A binder for this site on chalcone synthase from Rhynchospora pubera had to solve a problem of mixed chemistry. Nonpolar side chains on a helix and nearby strands lay among charged residues and exposed backbone groups, and covering such a surface meant making up for the water displaced. Every structure and outcome described here was computed, and none was measured.

Target sequence: MYLKPSVPIHIKNNIRKSLSKAFTPLGITDWNSLFWIVHPGGKKILDELLNELKLDKEKLLATRRVLAEYGNIGSGSVIFVMDEMRKRSKGKATTGEGAQFGVLLGFGPGLTIETTVLRAIAIPN

Starting binder: MKKFTEEEIKKIVFEILDKYGFIRDEKPADKESLGEQIFKKTKDEFLDDPEVQKALEKFAKKNQ

The two are predicted to dock like this:
Amino acid sequence: MYLKPSVPIHIKNNIRKSLSKAFTPLGITDWNSLFWIVHPGGKKILDELLNELKLDKEKLLATRRVLAEYGNIGSGSVIFVMDEMRKRSKGKATTGEGAQFGVLLGFGPGLTIETTVLRAIAIPN
Amino acid sequence: MKKFTEEEIKKIVFEILDKYGFIRDEKPADKESLGEQIFKKTKDEFLDDPEVQKALEKFAKKNQ
Repeated sequence: MYLKPSVPIHIKNNIRKSLSKAFTPLGITDWNSLFWIVHPGGKKILDELLNELKLDKEKLLATRRVLAEYGNIGSGSVIFVMDEMRKRSKGKATTGEGAQFGVLLGFGPGLTIETTVLRAIAIPN
Repeated sequence: MKKFTEEEIKKIVFEILDKYGFIRDEKPADKESLGEQIFKKTKDEFLDDPEVQKALEKFAKKNQ
């Protein structure tokens, strides 16, 4: 089951509102201060997300690794991205690749964008 | 080839979340856990799509 072609347009039109709603209460406006766990829905969707939010390429490397290894296999594949980020966080200050807060972006059936705030755990020296 | 049951899929989801060390949603008292939310959104894909089943088996084997 794959995302429909209209998902990149829906992301472009809605993602900033969804992020602002989730992160304004925390006082967070710099999207590059977050770690990013994103449904690996396809190269085009991830490129649109990077471009729309001006994300550093490194923010989506865990997601892109999962996309490369498993392909676009549905919204449940975010658990694979979480596991990849755990591996990439070895030697970092937090379990979120060094960031304190992050975002889980899920794309459910019916073109829904679901934004969940996550907090990483500090990794001791 | 193993075919994962609903219970086995739920266990995998929660085990990743427990091992991963992300802190869950800040509203635990009246709300579903992150694992419950993910499971509810995705279980039909996990149960019904043979490509997702193959990926889940591959993932589970690599993370033993």

The binder had 64 residues and three helices, with a loop after the first helix reaching the target's strands. Each trial edited the best design so far, called the reference, which at first was the starting binder. All edited residues belonged to the binder.

Trial 1 combined Ile16Gln in the first helix with Phe59Met in the third. Ile16 had rested against target Ile79, and Phe59 against target Phe80 and Asp83. The pair was predicted to impair binding. The binder could no longer be placed reliably, so its new contacts were unknown, though a loss of nonpolar fit at either position was a plausible cause.

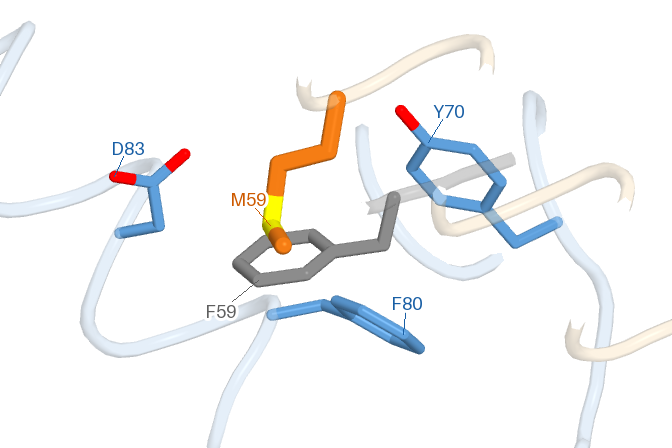
Phe59Met near target Tyr70, Phe80 and Asp83, with the old side chain gray, the new one orange and target residues blue. Only one of the repeated predictions is pictured each time, with dashes for its possible hydrogen bonds; the text goes by what most predictions agree on, which may be fewer bonds.

Trial 2 made Val13Ile in the first helix, where valine touched target Ile79, and Asp49Pro in a loop that grazed target Met1. Predicted binding stayed about level, and the reference was retained. Ile13 still met Ile79, while Pro49 had no lasting partner. The extra carbon at position 13 apparently added little.

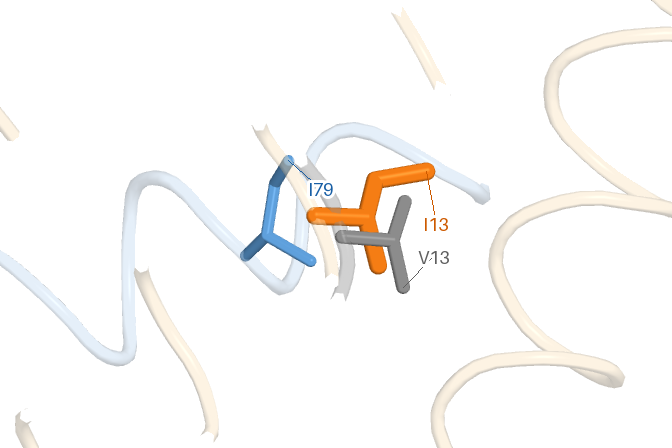
Val13Ile beside target Ile79.

Trial 3 paired Tyr20Met with Ile38Gln. Tyr20, in the first helix, had lain against target Met82, Met85 and Arg86 and hydrogen-bonded to the backbone of target Thr95. Ile38, in the second helix, had touched target Ile79. This design came out far behind in the prediction, with no dependable placement on the target. A polar amide facing nonpolar surface may have been costly, but the two effects could not be separated.

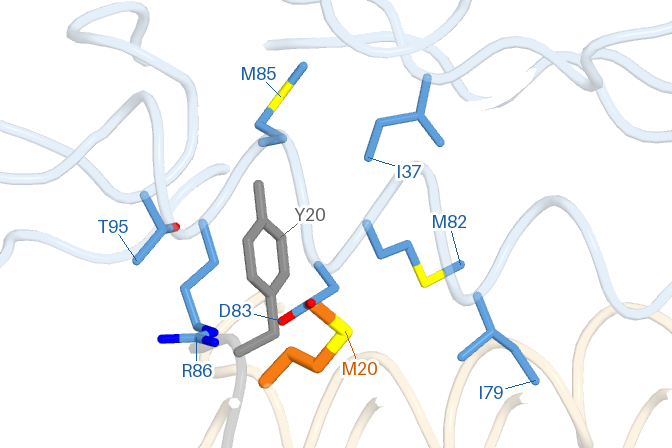
Tyr20Met among target residues including Met82, Met85, Arg86 and Thr95.

Trial 4 changed the first loop with Phe22Ile and Asp25Ala. Phe22 had contacted target Phe35 and Leu118, whereas Asp25 had no regular partner. The modelled interface improved, and this design became the reference. Ile22 kept the same neighbors, while Ala25 settled against target Phe101, Val117 and Leu118 and formed a backbone-to-backbone hydrogen bond with Val117. Removing a charge probably let the loop approach the strand, although neither edit was tested alone.

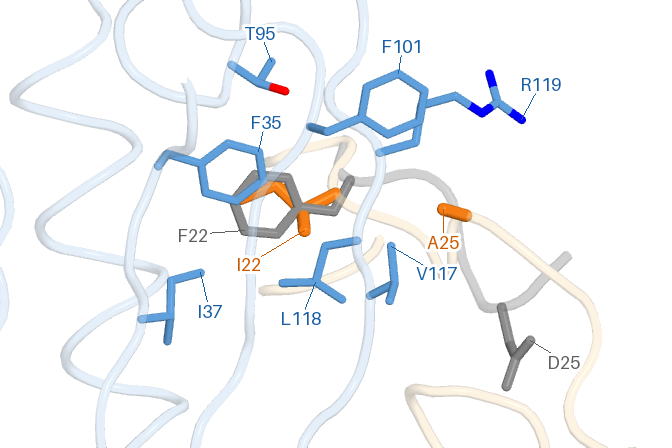
Phe22Ile and Asp25Ala with target residues including Phe35, Phe101, Val117 and Leu118.

Trial 5 introduced Gly21Tyr at a loop position that only brushed target Thr95, Arg119, Ala120 and Ile121. The edit was expected to reduce affinity. Tyr21 reached target Phe35, Ile37, Met82 and Thr95, but the binder shifted, and its Ile23 lost a backbone hydrogen bond to target Arg119 as its Ile22 took over that pairing. The added contacts seemingly did not repay the rearrangement.

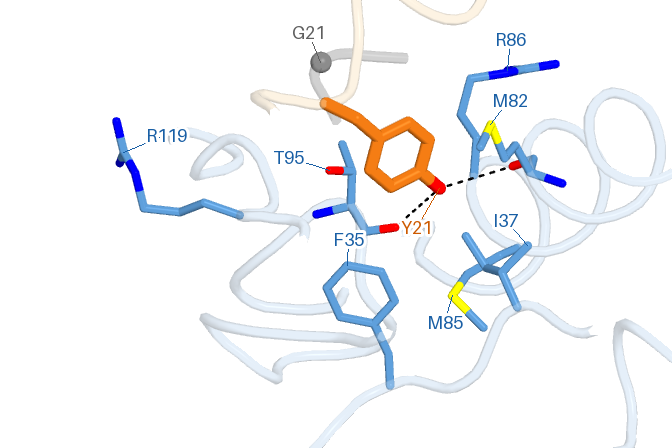
Gly21Tyr with target residues including Phe35, Ile37, Met82 and Thr95.

Trial 6 joined Ile23Asp in the loop to Thr42His in the second helix. Ile23 had leaned on target Arg119 and paired with its backbone, and Thr42 had touched target Gly76. By the model, this design was far more likely to bind, and it became the reference. Asp23 kept the backbone bond, while His42 lay against target Ser75 and Gly76 and hydrogen-bonded to both. Histidine's longer reach may have satisfied polar groups there, and aspartate may have suited the nearby arginine, though no salt bridge appeared. Credit belonged to the pair.

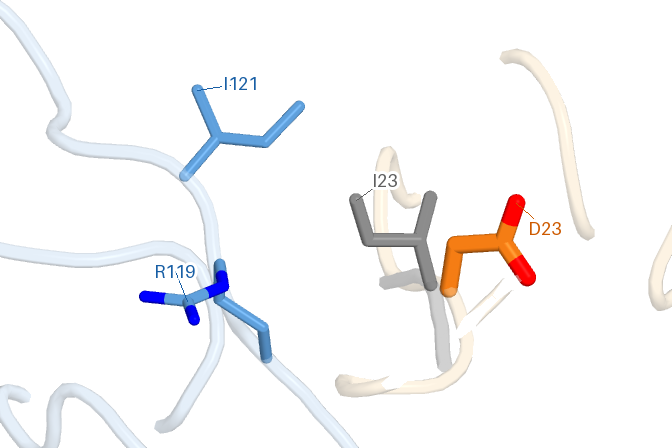
Ile23Asp near target Arg119 and Ile121.

Trial 7 made Ile22Glu and Lys62Tyr. Ile22 had nestled among target Phe35, Thr95, Leu118 and Ala120, while Lys62, in the third helix, formed a salt bridge with target Glu69. The modelled interface deteriorated sharply. Glu22 held no stable contact, Tyr62 only skimmed Glu69, and binder Asp23 lost its backbone pairing. A carboxylate is costly to bury, which probably loosened the loop, and the missing salt bridge may have added to the damage.

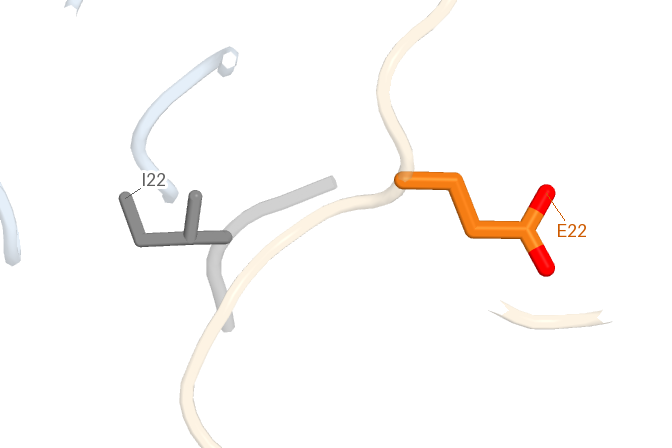
Ile22Glu, with the old binder laid onto the new pose and no target residue near enough to draw.

Trial 8 combined Ile16Asn with Val52Tyr. Ile16 had contacted target Ile79 and Asp83, and Val52, in the third helix, had lightly met target Ile73 and Gly74. The prediction put this design behind the reference. Tyr52 hydrogen-bonded to the target backbone at Ile73, Gly74, Gly76 and Ser77, but Asn16 left Ile79 and binder His42 lost its bond to Gly76. New hydrogen bonds largely replace bonds to water, so they may not have covered those losses.

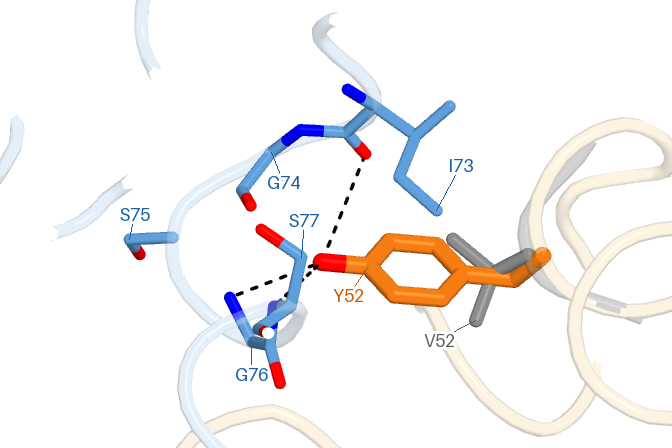
Val52Tyr beside the target stretch from Ile73 to Ser77.

Trial 9 edited the third helix with Lys58Val and Lys62Trp. Both lysines had formed salt bridges with target Glu69, and Lys58 also bonded to its backbone and lay against target Tyr70. The changes were expected to reduce affinity greatly. Val58 scarcely reached Tyr70, and Trp62 only grazed target Lys87. Leaving Glu69 without its positive partners was the likely cost.

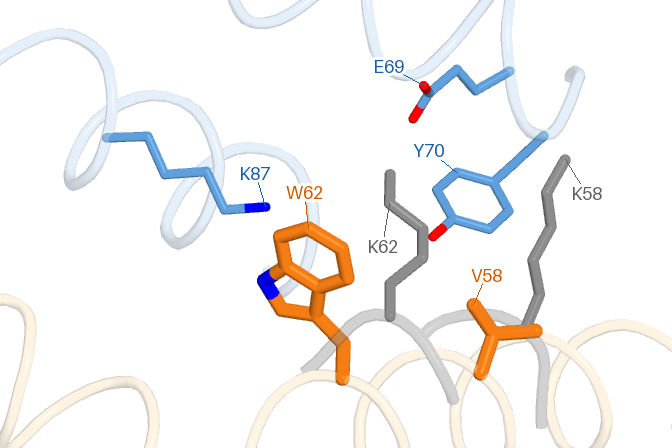
Lys58Val and Lys62Trp with target Glu69, Tyr70 and Lys87.

Trial 10 brought Ile16Tyr and Tyr20Trp to the first helix. Ile16 had touched target Ile79 and Asp83, and Tyr20 target Ile37, Met82, Met85, Arg86 and Thr95. The model rated the result much less likely to bind. Trp20 preserved most of the old contacts, while Tyr16 left its partners and hydrogen-bonded to Arg86. Uncovering Ile79, or crowding two large rings a turn apart, could have been responsible.

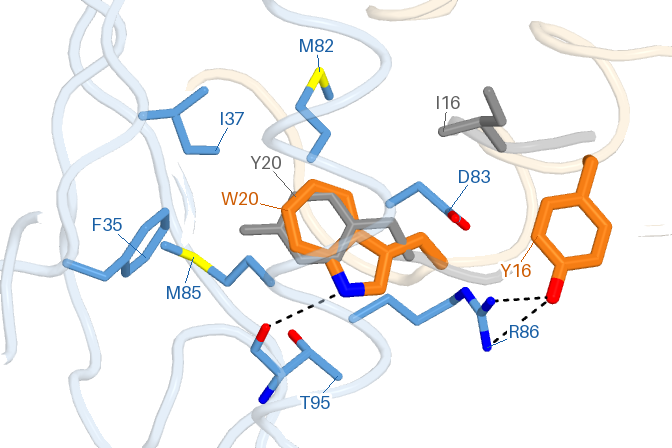
Tyr20Trp and Ile16Tyr with target residues including Met82, Asp83, Arg86 and Thr95.

Trial 11 made Ile16Val alone, at the same contact with target Ile79 and Asp83. Expected affinity was essentially unchanged, and the reference stood. Val16 gave up Asp83 but held Ile79, which the asparagine and tyrosine variants had both lost. This suggested that the nonpolar contact was the useful one.

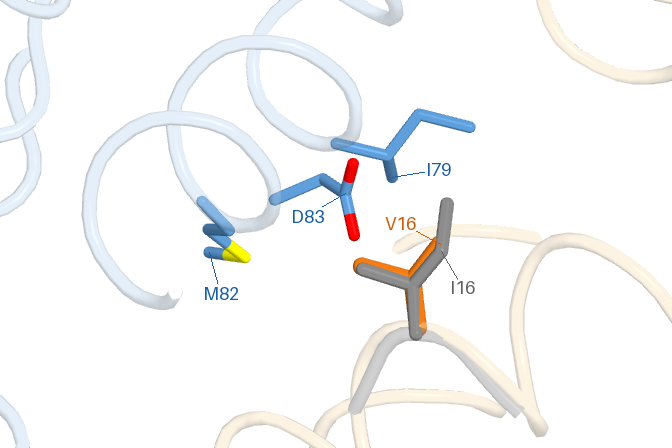
Ile16Val near target Ile79, Met82 and Asp83.

Trial 12 paired Phe46Leu with Lys58Leu. Phe46, in the second helix, had covered target Gly76 and Ile79, and Lys58 had engaged target Glu69 and Tyr70. Together the edits were predicted to impair binding. Leu46 made only glancing contact, and Leu58 kept Tyr70 without Glu69. Leucine seemed to lack the reach needed at one position and the charge at the other, though either might have dominated.

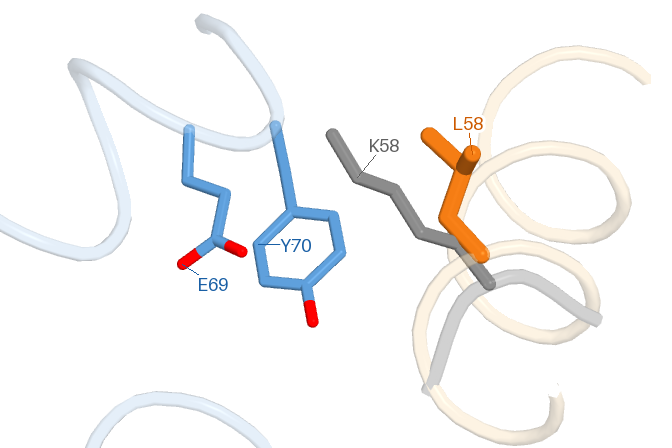
Lys58Leu beside target Glu69 and Tyr70.

Trial 13 tested Tyr20Thr, replacing the ring that lay among target Ile37, Met82, Met85, Arg86 and Thr95. The edit was expected to enhance affinity and was carried into the reference. Thr20 retained Met82 and Arg86 and hydrogen-bonded through its own backbone to Thr95, while binder Ile16 gained contact with Met82. A compact residue may have let the helix seat better, although the contacts alone did not clearly explain the gain.

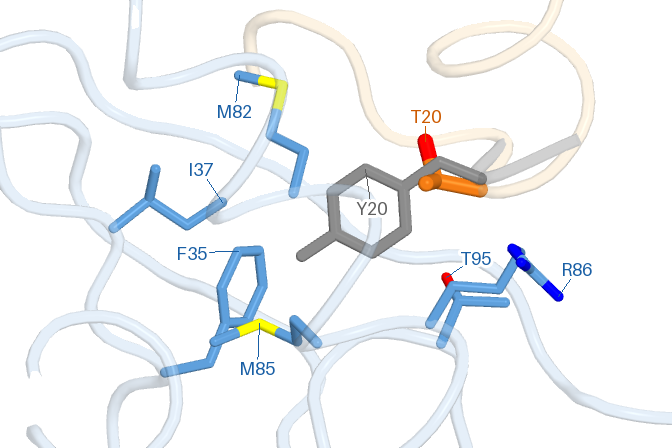
Tyr20Thr with target residues including Met82, Arg86 and Thr95.

Trial 14 combined Lys19Arg in the first helix with Phe46Leu. Lys19 had lain along target Arg86, and Phe46 over target Gly76 and Ile79. The modelled interface deteriorated. Arg19 still touched Arg86 but brought like charges close, and Leu46 lost Ile79. Both repulsion and thinner nonpolar cover were plausible reasons.

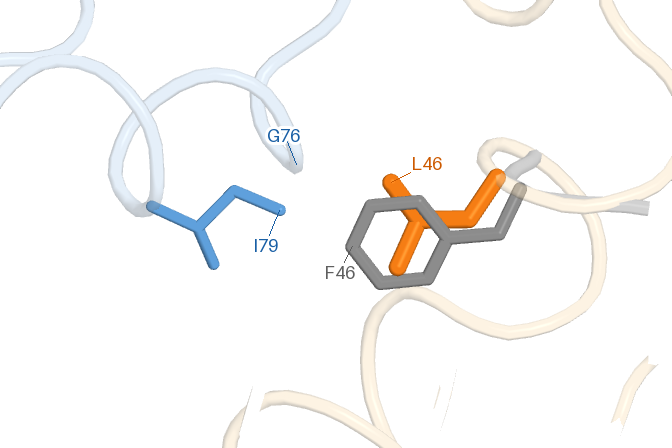
Phe46Leu near target Gly76 and Ile79.

Trial 15 made Ile38Ser, at a residue that by then rested on target Met82. This single edit was predicted to impair binding severely. Ser38 had no persistent contact, and binder Leu34 met Met82 instead. Serine was probably too small and polar to fill the space between the helices.

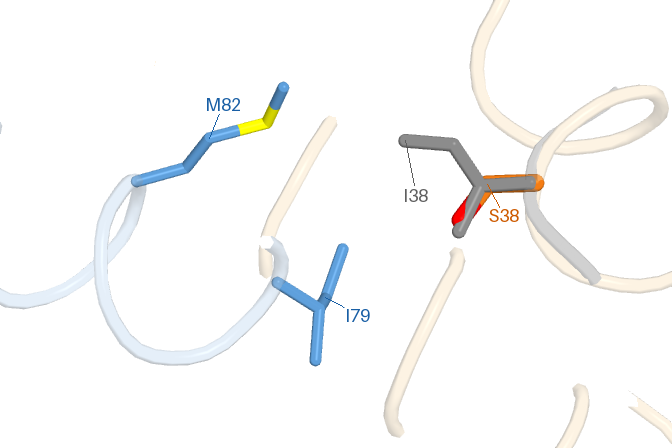
Ile38Ser near target Ile79 and Met82.

Trial 16 reversed a charge in the second helix with Lys40Glu, where lysine had no consistent target partner. The design came out about even in the prediction and was not adopted. Glu40 also stayed clear of the target, presumably facing solvent.

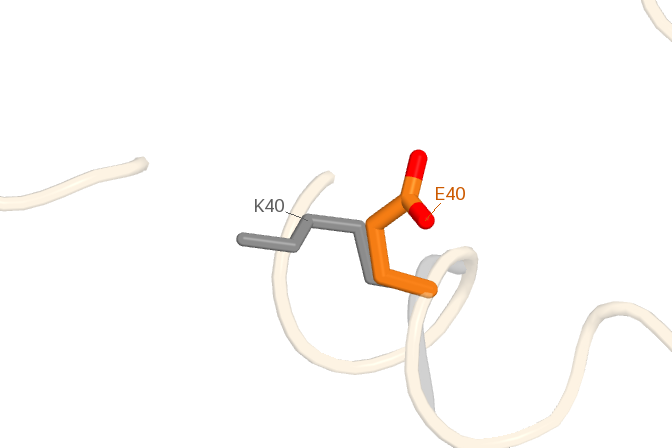
Lys40Glu, with no target residue close enough to draw.

Trial 17 coupled Lys19Glu with His42Thr. Lys19 had touched target Arg86, and His42 had hydrogen-bonded to target Ser75 and Gly76. Binding became less likely, by the model. Glu19 formed a salt bridge with Arg86 but sat near the negative target Asp83, while Thr42 hardly reached Gly76. The lost histidine bonds and the new repulsion may have outweighed the bridge.

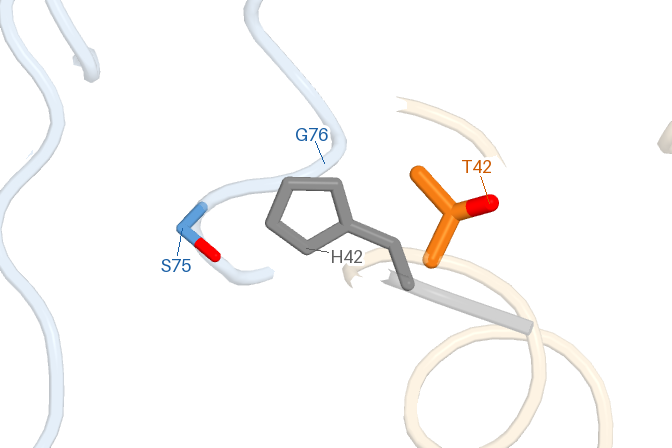
His42Thr beside target Ser75 and Gly76.

Trial 18 introduced Ile38Trp at the contact with target Met82. The modelled interface was neither clearly better nor worse, so the reference remained. Trp38 lay against target Gly76 and Ile79 and bonded to the Gly76 backbone, while binder His42 lost its hydrogen bonds. The large ring apparently supplied about as much as it displaced.

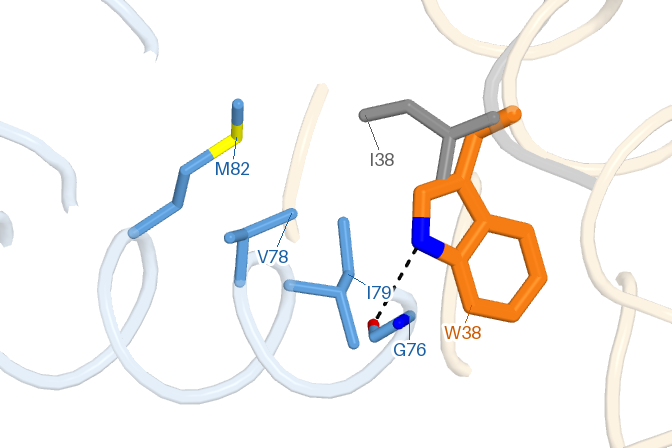
Ile38Trp with target Gly76, Val78, Ile79 and Met82.

Trial 19 made Ile38Glu, again replacing the isoleucine beside target Met82. It came out behind in the prediction. Glu38 only brushed target Val78, Ile79 and Leu104, nonpolar neighbors that offered its charge no partner. Taken with the other variants, this suggested that position 38 needed hydrophobic bulk.

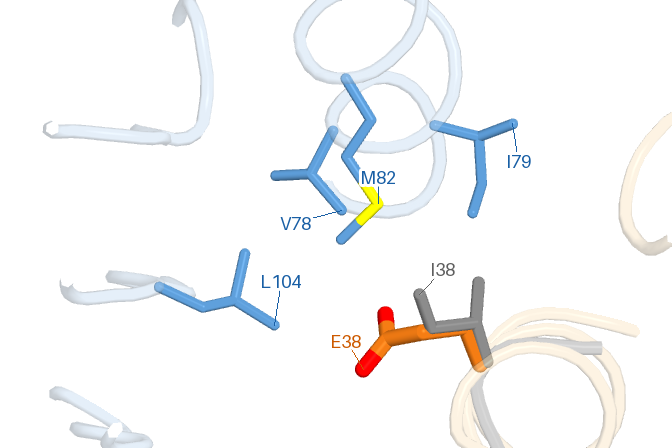
Ile38Glu with target Val78, Ile79, Met82 and Leu104.

The best design overall came from trial 13 and carried Tyr20Thr, Phe22Ile, Ile23Asp, Asp25Ala and Thr42His. It finished far ahead of the starting binder in the prediction, with a confidently modelled interface.

Final binder: MKKFTEEEIKKIVFEILDKTGIDRAEKPADKESLGEQIFKKHKDEFLDDPEVQKALEKFAKKNQ

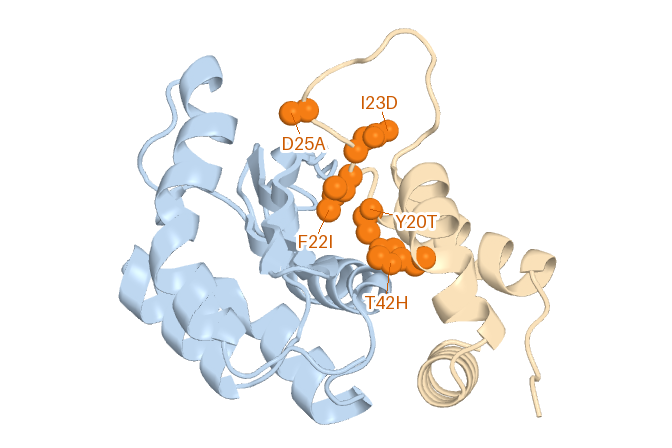
The final complex, with the target pale blue, the binder pale orange and side chains that differ from the start as orange spheres.

The predictions favored a nonpolar center over target Ile79, Phe80 and Met82, supplied by binder Val13, Ile16, Leu17, Ile38, Phe46, Leu56 and Phe59. Valine or isoleucine served at positions 13 and 16, isoleucine or tryptophan at 38, and compact threonine was preferred to tyrosine at 20. In the binder's loop, they favored glycine at 21, a hydrophobic residue at 22, and Asp23 and Ala25 pairing with the backbones of target Arg119 and Val117. At the rim, they favored histidine at 42 against target Ser75 and Gly76, and lysines at 58 and 62 facing target Glu69, although that evidence came from paired edits.

The clearest things to avoid, by the model, were a small polar or acidic side chain at binder position 38 and a bulky ring at 21. Paired edits also argued against polar residues at 16, a charge at 22, shortening Phe46 and removing those rim lysines. Extra contacts brought no predicted gain when they displaced the hydrogen bonds made by the binder's loop or its His42.